Engineer: How does an antibody grip a site where charged side chains sit among aromatic rings and small nonpolar patches, spread over helices, strands and loops? The target is a bacterial HTH arsR-type domain-containing protein, and the binder is an Fv.

Target: MNLLKINKVLANQTRLDILKWLKNPEKNFPPHQDIKHFDFGVCVNNIRDKSGLSQSTISLYMSTMENVKLVILTRVGKWSYYKRNEETIANYLAEISKQLI

Starting Fv: VH: EVQLVESGGGLVQPGGSLRLSCAASGFTSYVYSSNWVRQAPGKGLEWVGEIASEGLTTTTHYAESVKGRFTISRDDSKNSLYLQMNSLKTEDTAVYYCAREYYENVPATGTYVSGFPWGQGTTVTVSS VL: DIVMTQTPLSLSVTPGQPASISCKSSQSVEDDMGFSLLNWVLQKPGQSPQRLIYEASNRDSGVPDRFSGSGSGTDFTLKISRVEAEDVGVYYCMQYLSKYTFGQGTKLEIK

Predicted structure:
Amino acid sequence: MNLLKINKVLANQTRLDILKWLKNPEKNFPPHQDIKHFDFGVCVNNIRDKSGLSQSTISLYMSTMENVKLVILTRVGKWSYYKRNEETIANYLAEISKQLI
Amino acid sequence: EVQLVESGGGLVQPGGSLRLSCAASGFTSYVYSSNWVRQAPGKGLEWVGEIASEGLTTTTHYAESVKGRFTISRDDSKNSLYLQMNSLKTEDTAVYYCAREYYENVPATGTYVSGFPWGQGTTVTVSS
Amino acid sequence: DIVMTQTPLSLSVTPGQPASISCKSSQSVEDDMGFSLLNWVLQKPGQSPQRLIYEASNRDSGVPDRFSGSGSGTDFTLKISRVEAEDVGVYYCMQYLSKYTFGQGTKLEIK
């Protein structure tokens, strides 16, 4: 686990907010036309709409979080779905706790 | 294992109609799209059209060569895909394949694997 | 419609040697997330087609790692690092950005 890389990614309020929203997708996103598809996570278009960011910015943010494994991308046809990587988040929290006592 | 079986091919005269079926078995996962692809004798592959689940709506798209003459439908209760072919022309002579794109959960990783099985094909011959 | 052009149209390869197939699209097949929506499909003699590669570079399950796809935008390549007898057939590229279209096919034969 590259702890410094993850810290740098989390040093952005919008990326933190996205992780928070993805924890409860039914609560944070409207009943999507693909409500049965929360199994894949949340479509990037819905994350963009809630964040208010441009397409290019949300694409960069999501790829940045995926590169450090904070989120998992699922491609379904030509659609991108993201969900939290709970294993990475748990391991990150454990390591931060260990280092800060 | 996902298996697709086409049926309904045969000999028909120009201007006639034919309905192809594609029955699927072994599906336990999300099906994103269902496609018809044809191959004329000695020729390459040509996409005919698709039916896809794009949210609350089902959308269809067709190749220009068949638009207005062919209609794709599906029956989810029978796990079946259909191609209604009207106003058939001799250039519609081909082997017709169905192909479906599906996604299956991999619980160990929390990810999905995709598959794109094809059926064995059914032959349509349009001639006088 | 997006036109897909394959080269070569025919390829004869000695077993164990590499093979390379080019596919060019008349316009970009890249979506708004930067993914190239290109499949490689193999039709072995007397068989139905099978997908080998999706999104330009991702191998389908069960496809040997001697197959690799590369490229982006308009230029794509399928490589077979060591051709085997079971690899004979016709290889098609297919774009799926808009109204799916196939290349003409490349027939691979063993010398």

Analyst: It has to match charge and shape together. All structures and binding effects discussed here are computed, not measured. H: and L: mark the binder's heavy and light chains, and target residues have no prefix. Numbering is sequential along each chain.

Engineer: With the starting design as the reference, what does L:E55H in CDR-L2 do?

Analyst: Predicted affinity falls sharply. The glutamate lies against R75 and forms a salt bridge with it, while the variant has no reliable bound arrangement. Histidine is shorter and mostly neutral, so it probably cannot replace that charge pairing.

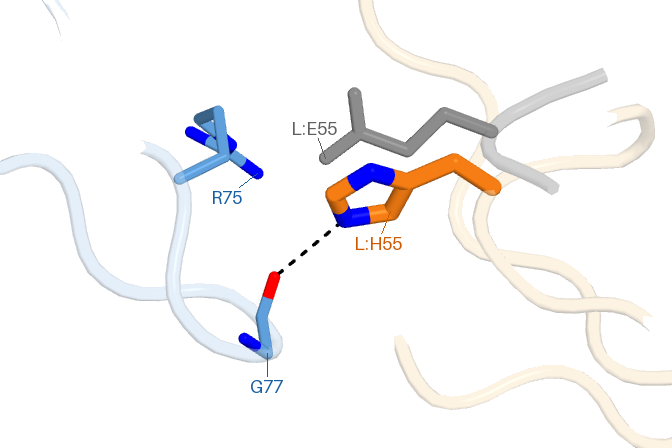
L:E55H near R75 and G77, with the old side chain gray, the new one orange and target residues blue. Here and below, any dashes link polar atoms that lie close in one sampled model; some don't hold up in repeat predictions, and the text doesn't count them.

Engineer: And L:M33I, in CDR-L1?

Analyst: It ranks lower. The methionine rests on the helix residues V44 and S59, and with isoleucine the binder's placement is uncertain. Both are nonpolar, so branching near the backbone may suit this surface less than a flexible chain does.

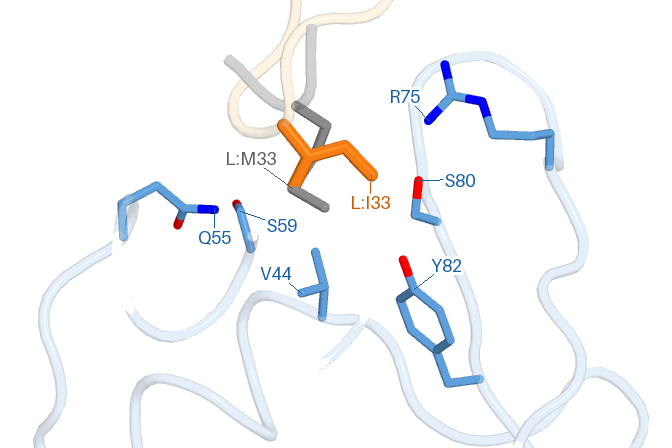
L:M33I with V44, Q55, S59, R75, S80 and Y82.

Engineer: What about L:F35D together with L:E55Y?

Analyst: The pair is predicted to destabilize the complex greatly. Both original residues meet R75, one with a ring and one with a charge, and no dependable structure emerges without them. The new aspartate apparently does not compensate, though the two effects cannot be separated.

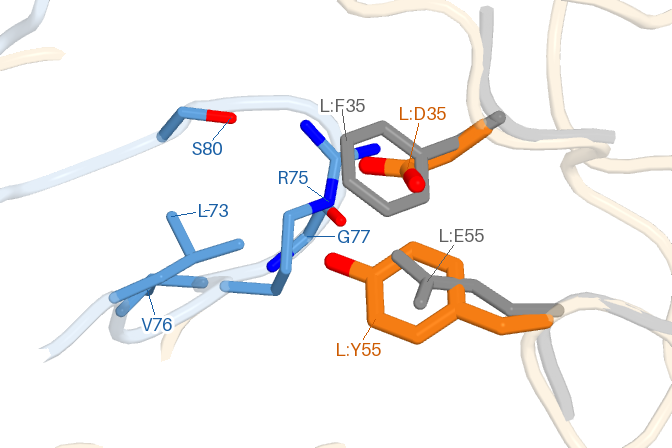
L:F35D and L:E55Y laid onto the earlier pose, near L73, R75 and V76.

Engineer: How does H:S53L with L:D31E fare?

Analyst: It ranks higher and becomes the reference. In CDR-H2, the serine has no lasting target contact, whereas leucine reaches the target loop residues H32 and I35. In CDR-L1, either acid forms a salt bridge with R75. Added nonpolar burial and glutamate's longer reach are both plausible contributors, and this variant isolates neither.

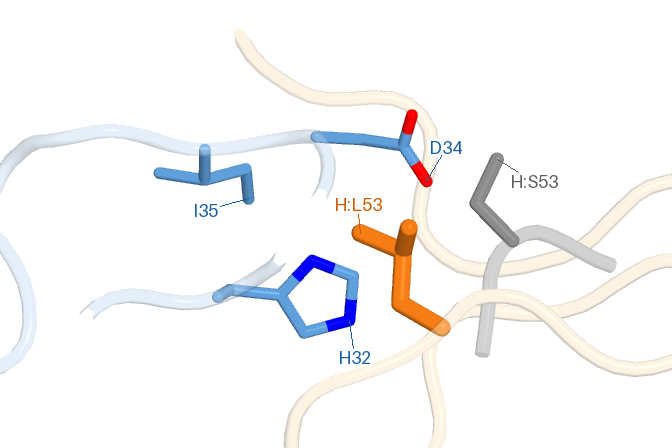
H:S53L beside target H32, D34 and I35.

Engineer: Suppose H:Y30N is combined with the reversal L:E31D.

Analyst: Predicted affinity is far lower. The CDR-H1 tyrosine lies against I35, D39 and F40 and hydrogen bonds to H37 and D39, while asparagine holds no steady contact. The shortened light-chain acid loses R75 and only grazes K69. The binder also shifts, taking H:Y32 off G77 and W79 and L:M33 off V44. Either mutation could contribute.

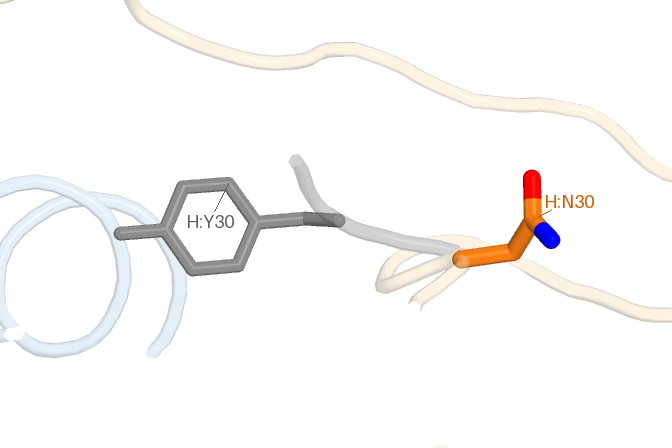
H:Y30N, with the old binder laid onto the new pose and no target residue near enough to draw.

Engineer: What happens with H:Y112D in CDR-H3?

Analyst: It is expected to hurt. The tyrosine touches F40 and hydrogen bonds to the D39 backbone, while aspartate, probably too short, makes no consistent contact. Nearby, H:Y32 takes over the G77 backbone hydrogen bond from H:Y103 but loses its packing against W79, and H:Y103 picks up T74.

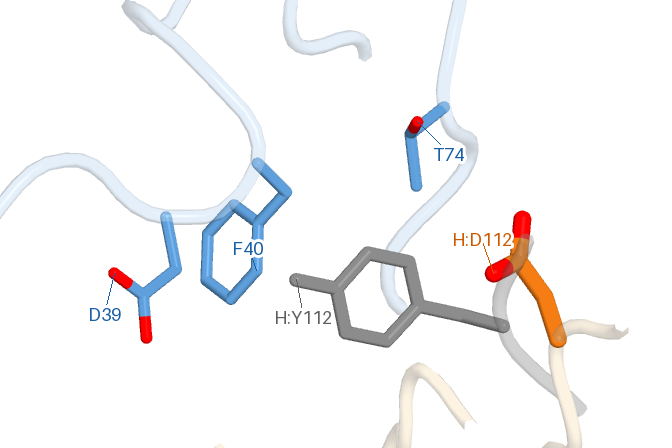
H:Y112D with D39, F40 and T74.

Engineer: And H:Y32I plus L:E55Q?

Analyst: That ranks far lower. The CDR-H1 tyrosine covers V76, G77 and W79 and hydrogen bonds to W79, while the glutamate pairs with R75. The variant cannot be placed with confidence. Glutamine keeps the size but drops the charge, and isoleucine lacks both ring and hydroxyl, so either loss may matter.

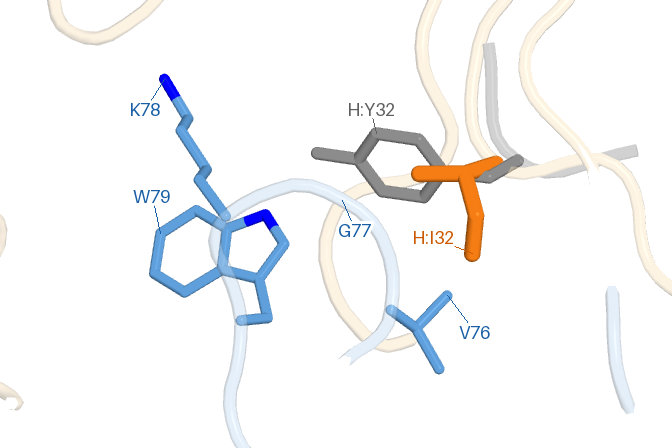
H:Y32I laid onto the earlier pose, beside V76, G77, K78 and W79.

Engineer: What does L:L97Y do in CDR-L3?

Analyst: Predicted affinity falls steeply. The leucine hydrogen bonds to K78 through its backbone, which tyrosine could also do in principle, yet the variant has no trustworthy pose. The contacts do not explain this, though the larger ring might disturb the loop.

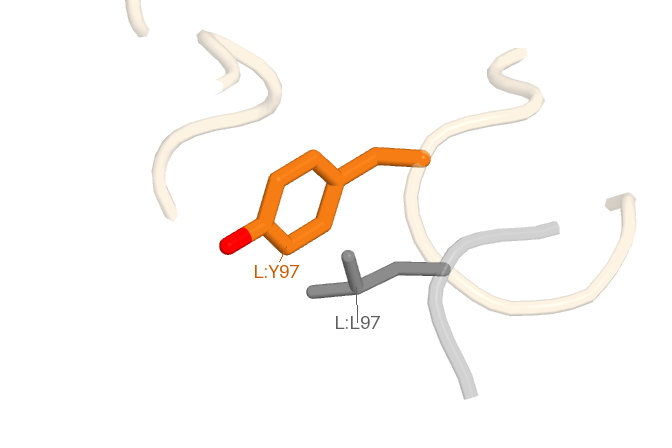
L:L97Y, with no target residue near enough to draw.

Engineer: How about L:L97Q alongside H:Y103S?

Analyst: Together they are expected to hurt badly. Glutamine keeps the backbone bond to K78. The CDR-H3 tyrosine contacts F40 and V76 and hydrogen bonds to the G77 backbone, whereas serine just brushes F40. The binder moves, and H:Y32 loses its packing against W79. That suggests the missing ring matters, but glutamine may share the blame.

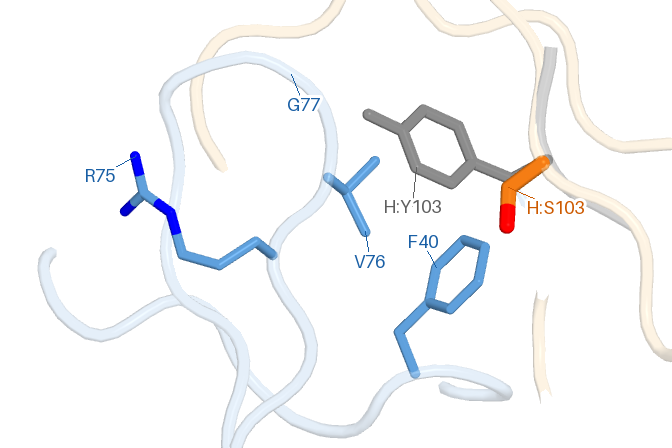
H:Y103S with F40, R75, V76 and G77.

Engineer: What is the effect of H:E54V in CDR-H2?

Analyst: Predicted affinity is about the same, so the reference keeps glutamate. Both residues lie against W79, which suggests that this contact does not depend on the charge.

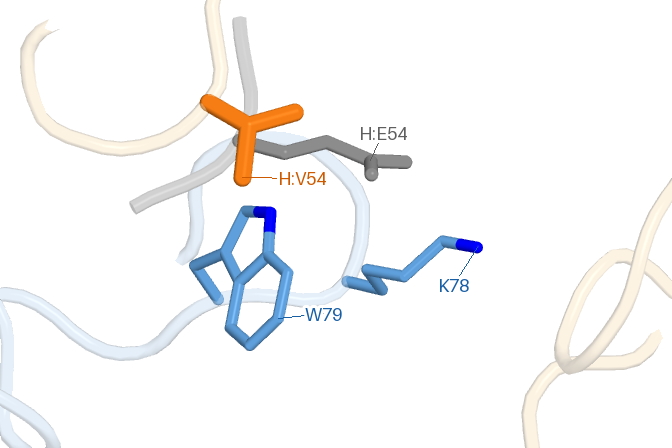
H:E54V beside K78 and W79.

Engineer: And next door, H:L53I?

Analyst: It ranks about level, and leucine stays. Isoleucine keeps the contact with target H32, gives up I35 and adds a backbone hydrogen bond to W79. The position seems to accept either aliphatic shape.

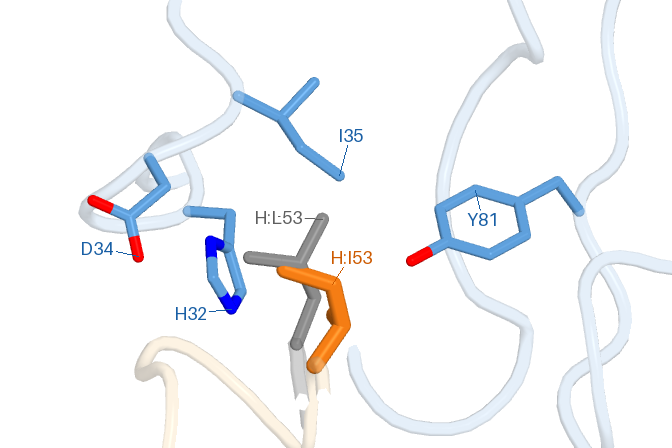
H:L53I with target H32, D34, I35 and Y81.

Engineer: In CDR-L1, what does L:D32F do?

Analyst: It is predicted to destabilize the complex severely. Aspartate sits against the helix residue Q55, and with phenylalanine no convincing bound structure emerges. A broad, rigid ring may not fit beside that helix.

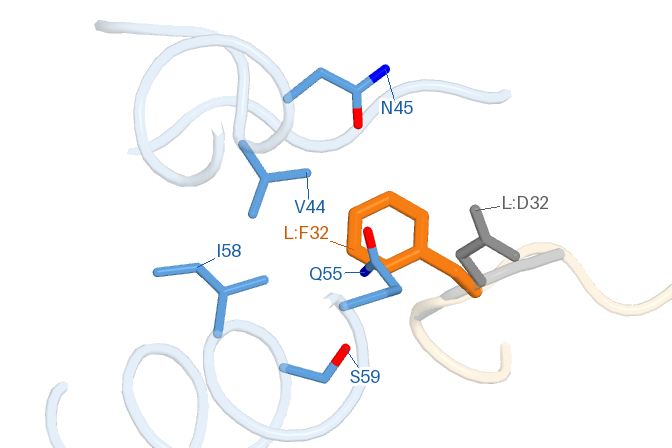
L:D32F laid onto the earlier pose, near V44, N45, Q55, I58 and S59.

Engineer: What about L:E31D with L:L37W?

Analyst: Predicted affinity is much lower. In the reference, these CDR-L1 residues pair with R75 and lean on K78, respectively, but the variant's placement is unresolved. A shorter acid, a bulky indole or both could be responsible.

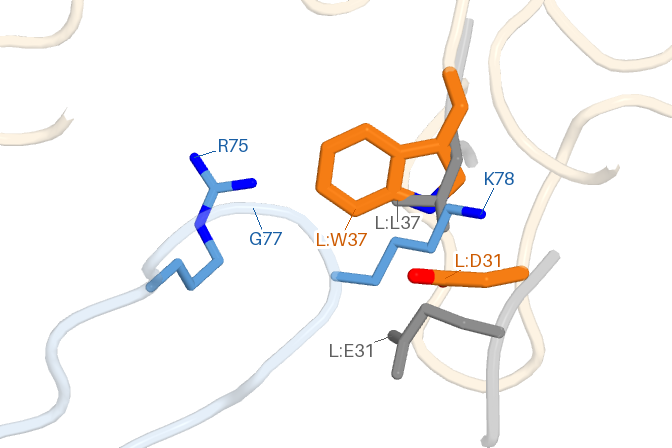
L:L37W and L:E31D with R75, G77 and K78.

Engineer: How does H:Y30L with H:Y32D compare?

Analyst: It ranks far lower. One tyrosine serves the loop around D39 and F40, and the other serves V76, G77 and W79. Without them the binder has no well-defined pose. Losing two rings and their hydrogen bonds is a likely cause, though each one's share is unknown.

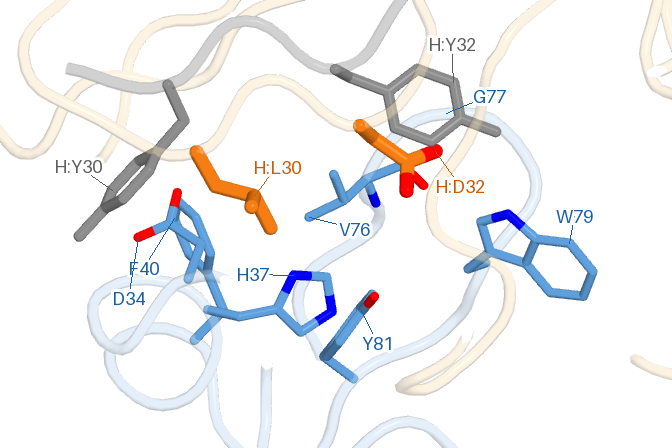
H:Y30L and H:Y32D near target H37, F40, V76, G77 and W79.

Engineer: And L:D32M?

Analyst: Predicted affinity rises, and this variant becomes the reference. Methionine keeps aspartate's contact with Q55, extends to V44 and makes a backbone hydrogen bond to S59. Since phenylalanine fares so poorly here, nonpolar character alone seems insufficient. A slender, flexible chain can probably follow the helical surface where a ring cannot.

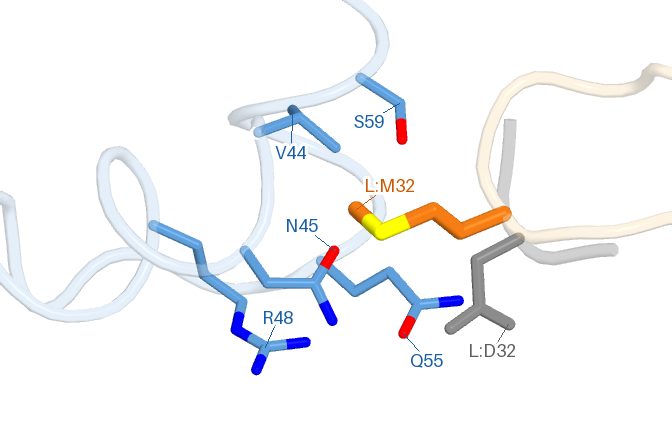
L:D32M with V44, N45, R48, Q55 and S59.

Engineer: What does L:E31D do on its own?

Analyst: It is expected to hurt a great deal. Both acids form the R75 salt bridge, but with aspartate L:M32 loses V44, while L:M33 gains Y82 and H:Y103 gains R75. These changes only partly explain so large a drop. Glutamate's extra methylene may let it reach the arginine without pulling its loop out of position. This mutation may also account for some of the loss in the two pairs that contain it.

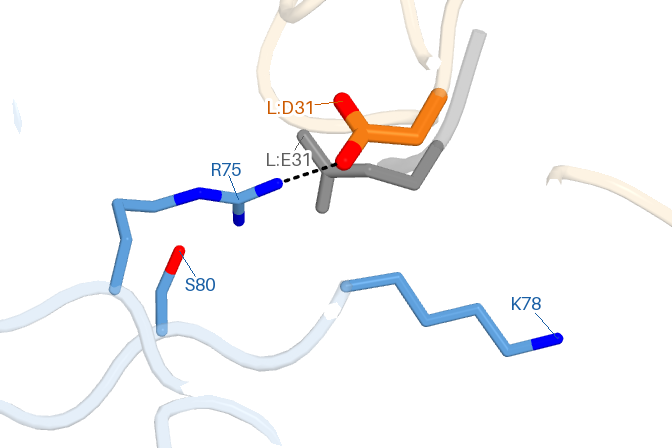
L:E31D beside R75, K78 and S80.

Engineer: What about H:G55P in CDR-H2?

Analyst: It is predicted to stabilize the complex and joins the reference. Glycine only skims target H32, whereas proline nestles against C43, N45 and W79. H:E54 also gains a backbone hydrogen bond to target H32, and H:L56 reaches N46. Proline adds nonpolar surface and restricts the backbone, which may hold the loop in a suitable shape.

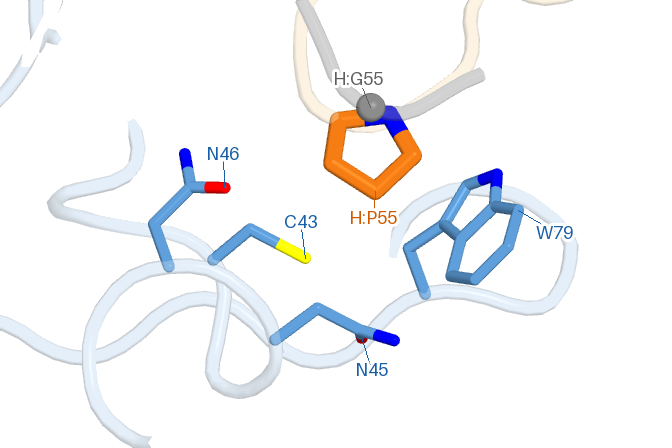
H:G55P with C43, N45, N46 and W79.

Engineer: Which design ranks highest overall?

Analyst: The one carrying H:S53L, H:G55P, L:D31E and L:D32M. It ranks far higher than the start, and its interface is predicted with confidence.

Final Fv: VH: EVQLVESGGGLVQPGGSLRLSCAASGFTSYVYSSNWVRQAPGKGLEWVGEIALEPLTTTTHYAESVKGRFTISRDDSKNSLYLQMNSLKTEDTAVYYCAREYYENVPATGTYVSGFPWGQGTTVTVSS VL: DIVMTQTPLSLSVTPGQPASISCKSSQSVEEMMGFSLLNWVLQKPGQSPQRLIYEASNRDSGVPDRFSGSGSGTDFTLKISRVEAEDVGVYYCMQYLSKYTFGQGTKLEIK

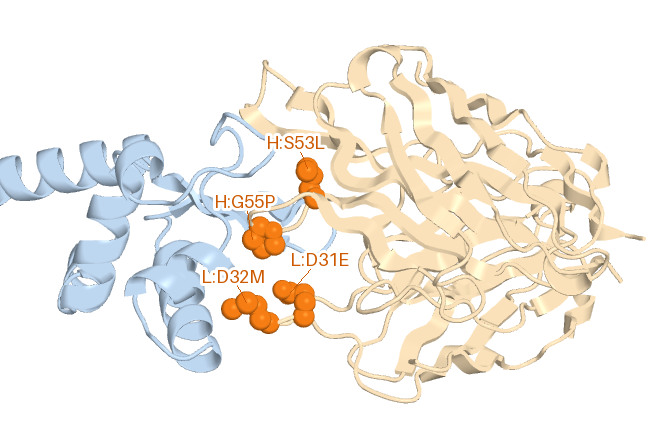
The whole final complex, with the target pale blue, the binder pale orange and side chains that differ from the start as orange spheres.

Engineer: So what does this target want from a binder?

Analyst: The predictions favor two glutamates, L:E31 and L:E55, paired with R75, and L:F35 lying alongside. They favor flexible methionines at L:32 and L:33 over the helical patch of V44, Q55 and S59.

On the heavy chain, they favor tyrosines at H:30, H:32, H:103 and H:112 against the F40 loop and the stretch from T74 to W79, although only H:Y112 is assessed alone. In CDR-H2, proline is preferred to glycine at H:55, while H:53 accepts leucine or isoleucine and H:54 accepts glutamate or valine.

They argue against shortening L:E31, removing the charge of L:E55, putting isoleucine at L:33 or trading the tyrosines for smaller residues. Aromatic bulk is disfavored at L:32 and L:97, and possibly at L:37. Even a mutation that preserves charge or nonpolar character can lower predicted affinity here, so length and shape need matching too.